Scientist: The target is a flavodoxin-like domain-containing protein from Clostridium.

Target sequence: MKDIAIFVSSLTGNTQKIADAIKMDLEQKDYSVVMQDSCMIMKTLTNAQFYILCFWCRRASLDDDSKKLLAQYKNIPFLAIGTCGHYPDSDYGYKIKKNITEYINEENLCIDVFLSQGAVFPFSTEHRRNLPAHHPHHLDDDGYARHIESQNHPNETDIKNAIDFLNSYLQDSND

Starting minibinder: MFYKFTDEQQEIVDSIADEKGPDDDEYDRQLMIAVAYFTGNDEMLEALQLDDDDQEVLAEIKEKNQ

Predicted structure:
Amino acid sequence: MKDIAIFVSSLTGNTQKIADAIKMDLEQKDYSVVMQDSCMIMKTLTNAQFYILCFWCRRASLDDDSKKLLAQYKNIPFLAIGTCGHYPDSDYGYKIKKNITEYINEENLCIDVFLSQGAVFPFSTEHRRNLPAHHPHHLDDDGYARHIESQNHPNETDIKNAIDFLNSYLQDSND
Amino acid sequence: MFYKFTDEQQEIVDSIADEKGPDDDEYDRQLMIAVAYFTGNDEMLEALQLDDDDQEVLAEIKEKNQ
């Protein structure tokens, strides 16, 4: 049995970057860690003392592979760490965290949710910016600023914040 | 530097967006599907985790692009 299991789903590498950094930090602290893709289905469920779900966002909630992973477990406490293209410290970011908390709590237990910004698809930025100003999907100035800022994420500060977030819950469970 | 849709490709994407009425994030998703298809990037299509709604979008792009 491992100390920590990390399940990772990543679309464009944003979430993978954070998950890899978390795994390295935990191993430097002498935790035994197993990390696997959330899309992987096993005959025998991975068993650990602490479970981390690394996700990306779709439809203001968990990505589908993260949902499939959760469906394999019941009554398990999960710490959720993930990425989205929106500002985490915003009304929409808070909505995402609330939705994820509620989703995990349906069959399992959500310990807490951390959200980092991650890079949005650059084609969408250029394409939507060049749509006519009255087009429903024209990227206005605020949206453009958000898309440009996203290219700087996840950065070293985001990774440090994710690691600090995780460690605050690991210290509690070591009691 | 980025891939650009031809006018015909843009008309296909607009037709699907008008029919489906997606929010901006789902529109961005439809753009990813279209780019992957128009550029022949099967690896990208697989990585997108396409659900039933996404498969309908892809099928319509294929039909209109003939």
């Amino acid at each position: 049995m491992k100390d920590i299991a990390i399940f990772v789903s990543s679309l464009t590498g944003n979430t993978q970057k954070i998950a890899d950094a978390i795994k390295m930090d935990l191993e430097q602290k002498d935790y035994s860690v197993v990390m696997q893709d959330s899309c992987m289905i096993m005959k025998t469920l991975t068993n650990a003392q602490f479970y981390i779900l690394c996700f990306w966002c779709r439809r203001a909630s968990l990505d589908d592979d993260s949902k499939k992973l959760l469906a394999q477990y019941k009554n398990i406490p999960f710490l959720a760490i993930g990425t989205c293209g929106h500002y985490p410290d915003s009304d929409y970011g808070y909505k995402i965290k609330k939705n994820i908390t509620e989703y995990i709590n349906e069959e399992n237990l959500c310990i807490d949710v951390f959200l980092s910004q991650g890079a949005v698809f650059p084609f969408s930025t250029e394409h939507r910016r060049n749509l006519p100003a009255h087009h429903p999907h024209h990227l206005d100035d605020d949206g453009y600023a958000r898309h440009i800022e996203s290219q700087n994420h996840p950065n070293e500060t985001d990774i440090k914040n994710a690691i600090d977030f995780l460690n605050s819950y690991l210290q509690d469970s070591n009691d | 530097m980025f891939y650009k849709f031809t006018d015909e490709q843009q008309e296909i994407v607009d037709s699907i967006a008008d029919e489906k009425g997606p929010d901006d994030d789902e529109y961005d998703r439809q753009l990813m599907i279209a780019v992957a298809y128009f550029t022949g990037n099967d690896e990208m299509l697989e990585a997108l985790q396409l659900d039933d709604d996404d498969q309908e979008v892809l099928a319509e792009i294929k039909e209109k692009n003939q």

Every structure and binding outcome here is predicted, and none is measured. What does Phe2→Val do in the binder's N-terminal loop?

Colleague: The modelled interaction is essentially unchanged. Phe2 rests against the target's Pro122 and Glu126, while the smaller valine finds no lasting contact, so that ring seems to contribute little. The starting sequence remains the working design.

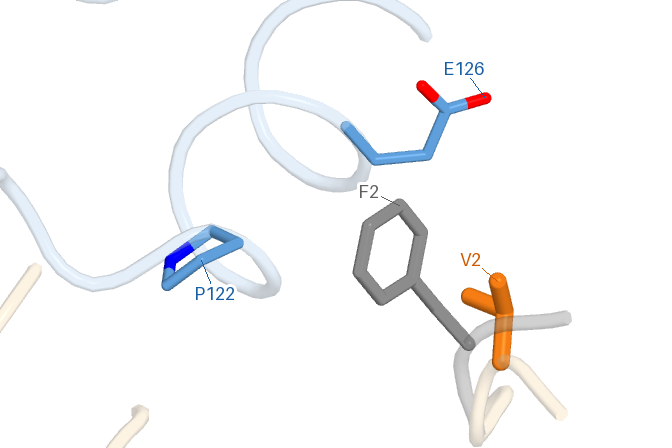
Phe2→Val near target Pro122 and Glu126, with the old side chain gray, the new one orange and target residues blue. These views use one predicted model apiece and draw its polar contacts as dashes; the discussion ignores those that don't recur across predictions.

Scientist: What about Tyr27→Trp/Arg29→Lys/Asp51→Met?

Colleague: The modelled interaction gets much weaker, and the mutant cannot be placed reliably. In the working design, Tyr27 of helix 2 lies against the target's Arg128, Leu131 and His137. Nearby Arg29 leans on target Arg58, and Asp51, in a loop, forms salt bridges with target Arg58 and Arg59. Extra bulk or lost charge could be responsible, but the effects can't be separated.

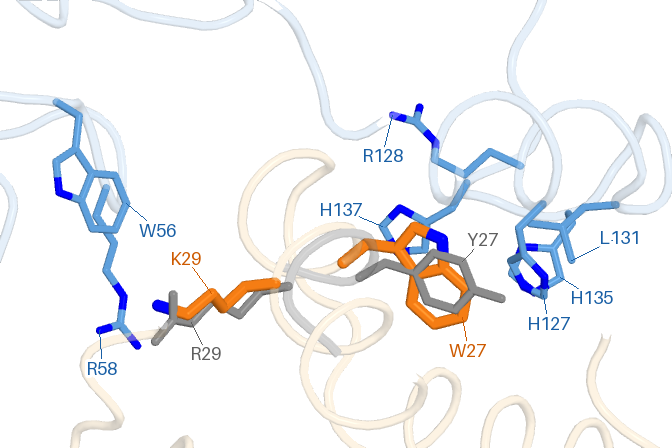
Tyr27→Trp and Arg29→Lys, with target residues including Arg58, Arg128, Leu131 and His137.

Scientist: And Tyr27→Thr alone?

Colleague: Again there is no dependable pose, and the modelled interaction is far weaker. A short, branched threonine probably cannot cover the surface that the tyrosine ring spans between the target's Arg128, Leu131 and His137.

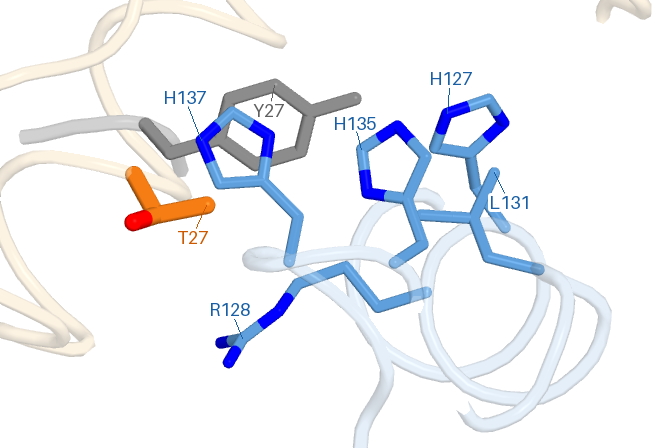
Tyr27→Thr beside target Arg128, Leu131 and His137.

Scientist: How does Asp14→Glu/Asp24→Met/Asp25→Tyr fare?

Colleague: It weakens the modelled interaction. In helix 1, Glu14 preserves the hydrogen bond to target His135. In helix 2, however, Asp24 gives up a salt bridge to target Arg128 and a hydrogen bond to His137, and Asp25 loses its hydrogen bond to target His86. Neither replacement finds a steady partner, which makes those positions the likelier causes.

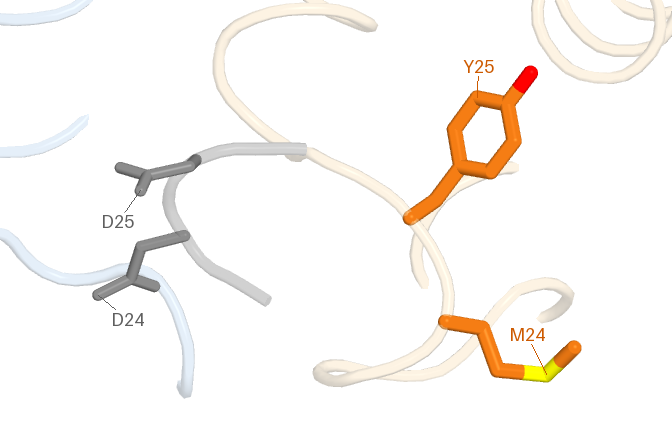
Asp24→Met and Asp25→Tyr, with the old binder laid onto the new pose and no target residue close enough to draw.

Scientist: What happens with Leu31→Asp/Gln49→His/Asp51→Phe?

Colleague: The modelled interaction becomes much weaker, with no trustworthy placement. Leu31 in helix 2 normally nestles among the target's Phe123, Ser124, His127 and Arg128, where burying a charge could be costly. But the mutant also replaces loop residue Gln49, which hydrogen-bonds to target Asp65, and removes Asp51's charge, so no single mutation can take the blame.

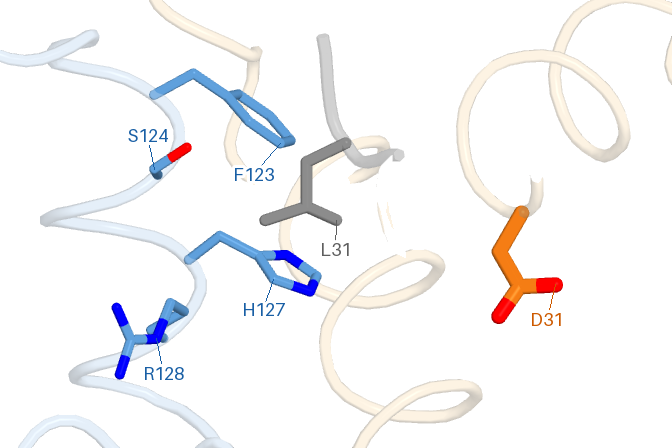
Leu31→Asp laid onto the earlier design's pose, among target Phe123, Ser124, His127 and Arg128.

Scientist: What does Tyr27→His give?

Colleague: A far weaker modelled interaction. Histidine still meets the target's Arg128 and His137 but no longer reaches Leu131, and the binder's Asp14 loses its hydrogen bond to target His135. Apparently being aromatic is not enough, and tyrosine's particular size and shape matter.

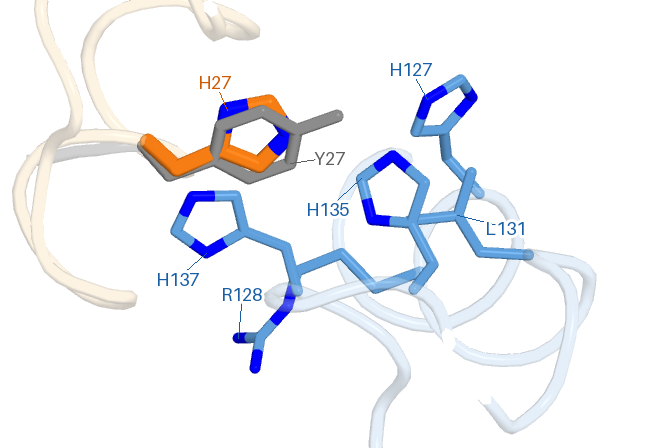
Tyr27→His with target Arg128, Leu131, His135 and His137.

Scientist: How about Asp24→Asn/Arg29→Glu/Leu48→Met?

Colleague: The modelled interaction weakens sharply. Glu29 does turn a like-charge encounter with target Arg58 into a salt bridge. Meanwhile, neutral Asn24 loses the salt bridge to target Arg128 and touches His137 without the hydrogen bond, and the binder's Asp25 lets go of target His86. Position 48, in helix 3, only grazes target Leu11 either way. Those losses may outweigh the new charge pair.

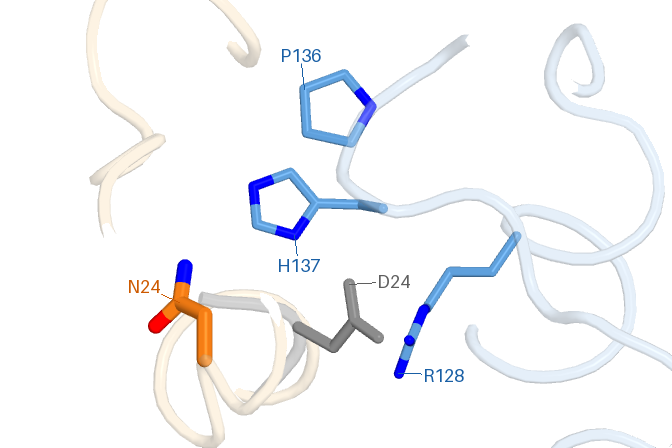
Asp24→Asn near target Arg128, Pro136 and His137.

Scientist: And Asp14→Leu/Asp24→Gly/Tyr27→Ser?

Colleague: Here the modelled interaction is much weaker and the pose uncertain. Leucine cannot make the side-chain hydrogen bond to target His135, glycine has no charge to offer target Arg128, and serine lacks the tyrosine ring. Given the single mutants, changing Tyr27 might be enough to explain it.

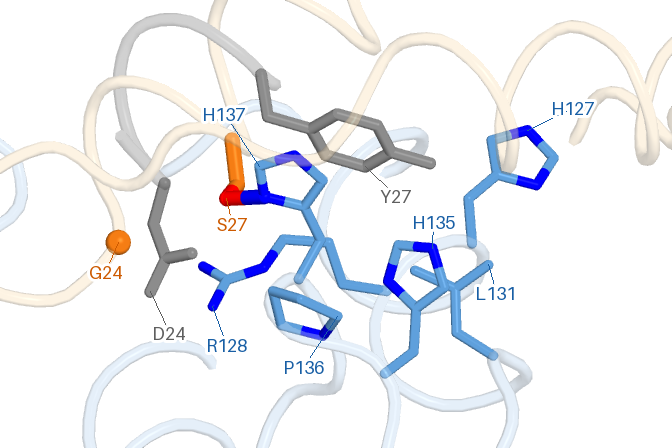
Tyr27→Ser and Asp24→Gly, with target residues including Arg128, Leu131 and His137.

Scientist: What does Glu26→Leu do in helix 2?

Colleague: It makes the modelled interaction far weaker. Glu26 forms salt bridges with the target's Arg58 and Arg59, whereas leucine merely brushes Arg59. The binder's Pro22 backbone also loses its hydrogen bond to target His137, and Asp25 leaves target His86. The acid appears to anchor this stretch against the arginines.

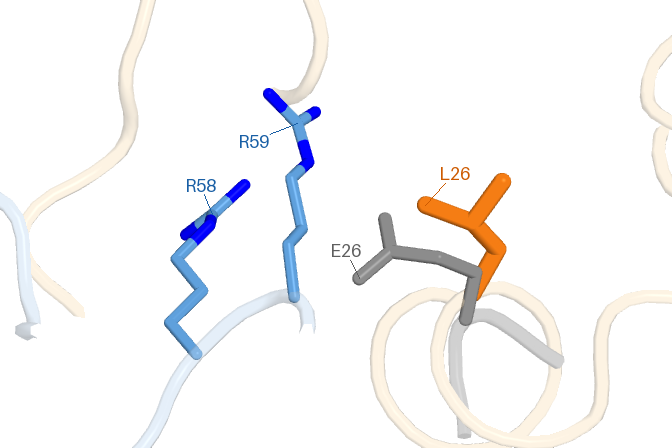
Glu26→Leu beside target Arg58 and Arg59.

Scientist: What about Arg29→Ile/Val35→Ile/Asp51→Met?

Colleague: The modelled interaction gets weaker. Ile35, in helix 2, adds target Phe121 to valine's contact with Phe123, and both Ile29 and Met51 lie against target Arg58. However, Asp51's salt bridges are gone, as is binder Asp25's hold on target His86. Nonpolar contact may be a poor substitute for charge pairing here, though the mutations aren't separated.

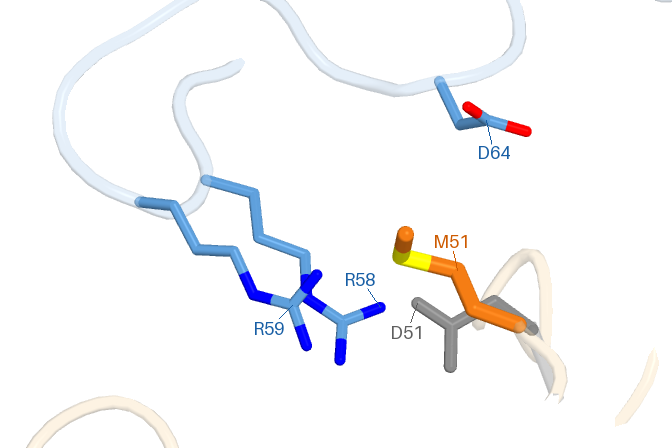
Asp51→Met near target Arg58, Arg59 and Asp64.

Scientist: And Arg29→Leu by itself?

Colleague: The modelled interaction comes out weaker. Leucine removes the positive charge next to target Arg58, but it hardly reaches that residue, and the binder's Tyr3 loses contact with target Phe123. Arginine's long side chain may provide packing that is worth the repulsion.

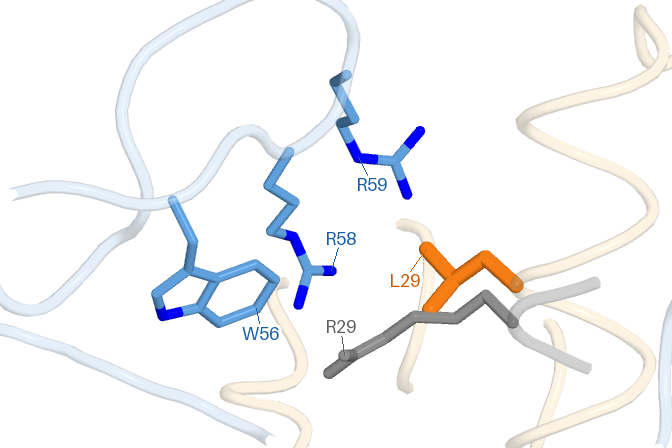
Arg29→Leu with target Trp56, Arg58 and Arg59.

Scientist: How does Phe2→Lys/Phe5→Ile/Asp51→Val do?

Colleague: Its modelled interaction is much weaker. Lys2 has no steady partner. In the same loop, Phe5 lies against the target's Phe123 and His127, and isoleucine keeps only His127. Val51 cannot form salt bridges with target Arg58 and Arg59. Since valine was tolerated at position 2, positions 5 and 51 are the likelier causes.

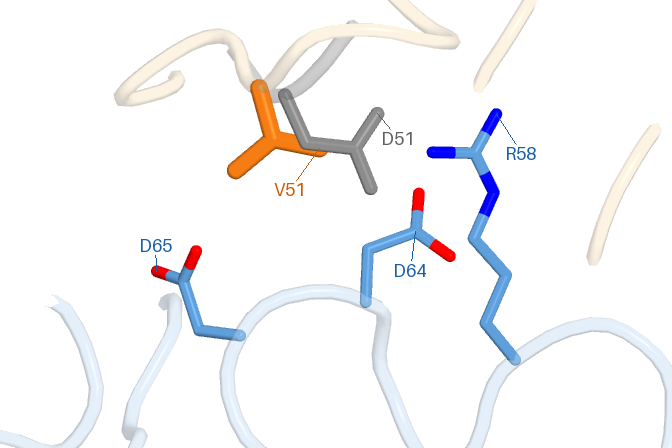
Asp51→Val near target Arg58, Asp64 and Asp65, with the old binder laid onto the new pose.

Scientist: What does Phe5→Ser do?

Colleague: The modelled interaction weakens. Serine loses target His127 and only skims Phe123. The binder's Asp14 switches from target His135 to His127, and Asp53 loses its salt bridge to target Arg59. The phenyl ring probably helps seat the binder, so this mutant is set aside too.

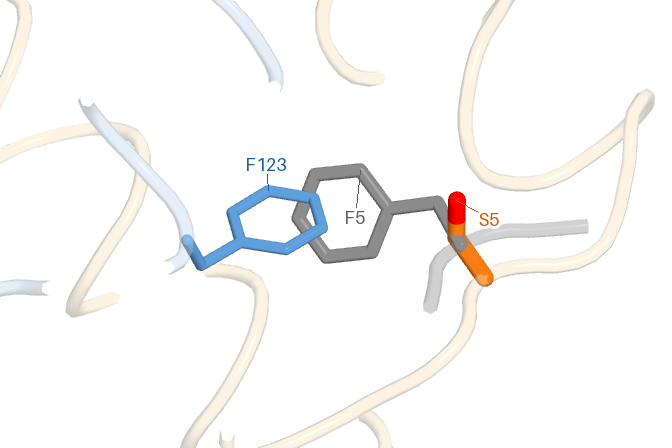
Phe5→Ser near target Phe123, with the old binder laid onto the new pose.

Scientist: What about Met32→Glu in helix 2?

Colleague: The modelled interaction gets stronger, and this mutant becomes the working design. Methionine and glutamate both lie against target Phe121, and no new salt bridge appears, so the contacts don't explain the gain. Extra negative charge might suit an arginine-rich site, but that is conjecture.

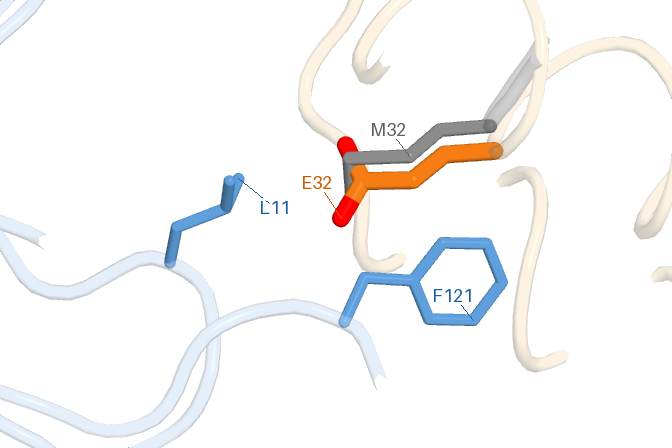
Met32→Glu beside target Leu11 and Phe121.

Scientist: And Phe2→Trp/Val35→Leu/Gln55→Lys on top of that?

Colleague: The modelled interaction strengthens again, and all three mutations are kept. In the Glu32 design, Phe2 only grazes target Glu126, whereas Trp2 settles against Pro122. Leu35 contacts target Phe121 and Phe123, as valine does in that design. Position 55, in helix 4, has no steady partner before or after. The binder's Tyr3 and Leu31 lose contact with target Phe123. Larger nonpolar side chains may fit this patch better, but no mutation can be credited individually.

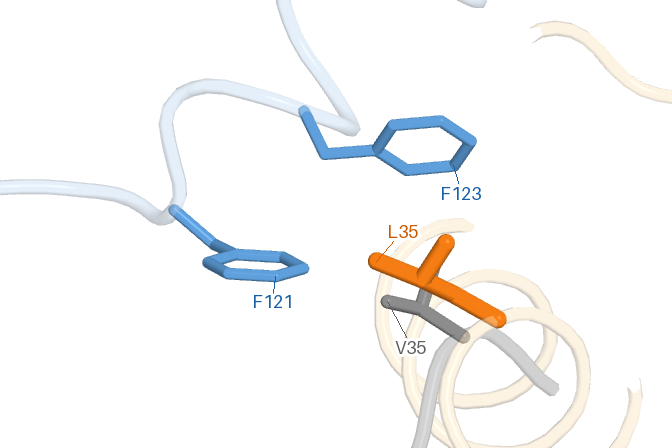
Val35→Leu against target Phe121 and Phe123.

Scientist: Which design is best overall?

Colleague: The one carrying Phe2→Trp/Met32→Glu/Val35→Leu/Gln55→Lys. Its modelled interaction is far stronger than the starting design's, and its interface is predicted with confidence.

Final sequence: MWYKFTDEQQEIVDSIADEKGPDDDEYDRQLEIALAYFTGNDEMLEALQLDDDDKEVLAEIKEKNQ

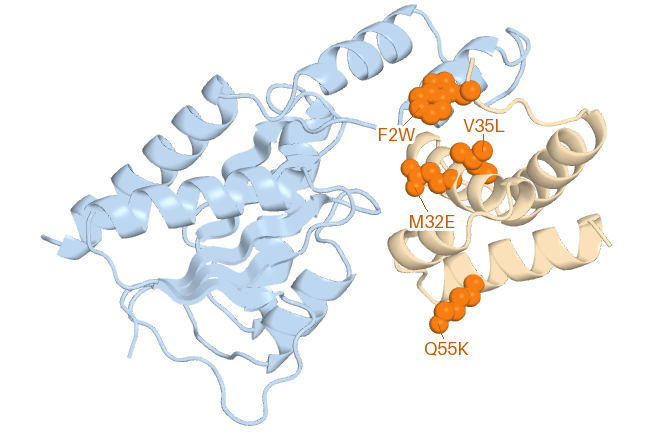
The whole final complex, with the target pale blue, the binder pale orange and side chains that differ from the start as orange spheres.

Scientist: So what does this target want from a binder?

Colleague: The predictions favor acids facing its arginines: binder Glu26, Asp51, Asp53 and Asp54 toward target Arg58 and Arg59, and binder Asp24 and Asp28 toward target Arg128. Binder Gln10, Asp14 and Asp25 add hydrogen bonds to the target's histidines. They also favor tyrosine at position 27, phenylalanine at 5, and nonpolar side chains at 31, 35 and 44 along the target's stretch from Phe121 to Arg128. Glutamate is preferred to methionine at 32, while Trp2, Leu35 and Lys55 are supported only as a group.

The clearest things to avoid, each shown by single mutants, are shrinking Tyr27 or Phe5 and putting leucine in place of Glu26 or Arg29, even though Arg29 sits beside a like charge. Removing the charge at 24 or 51, or adding one at 31, also looks unfavorable, but that evidence comes only from combined mutations.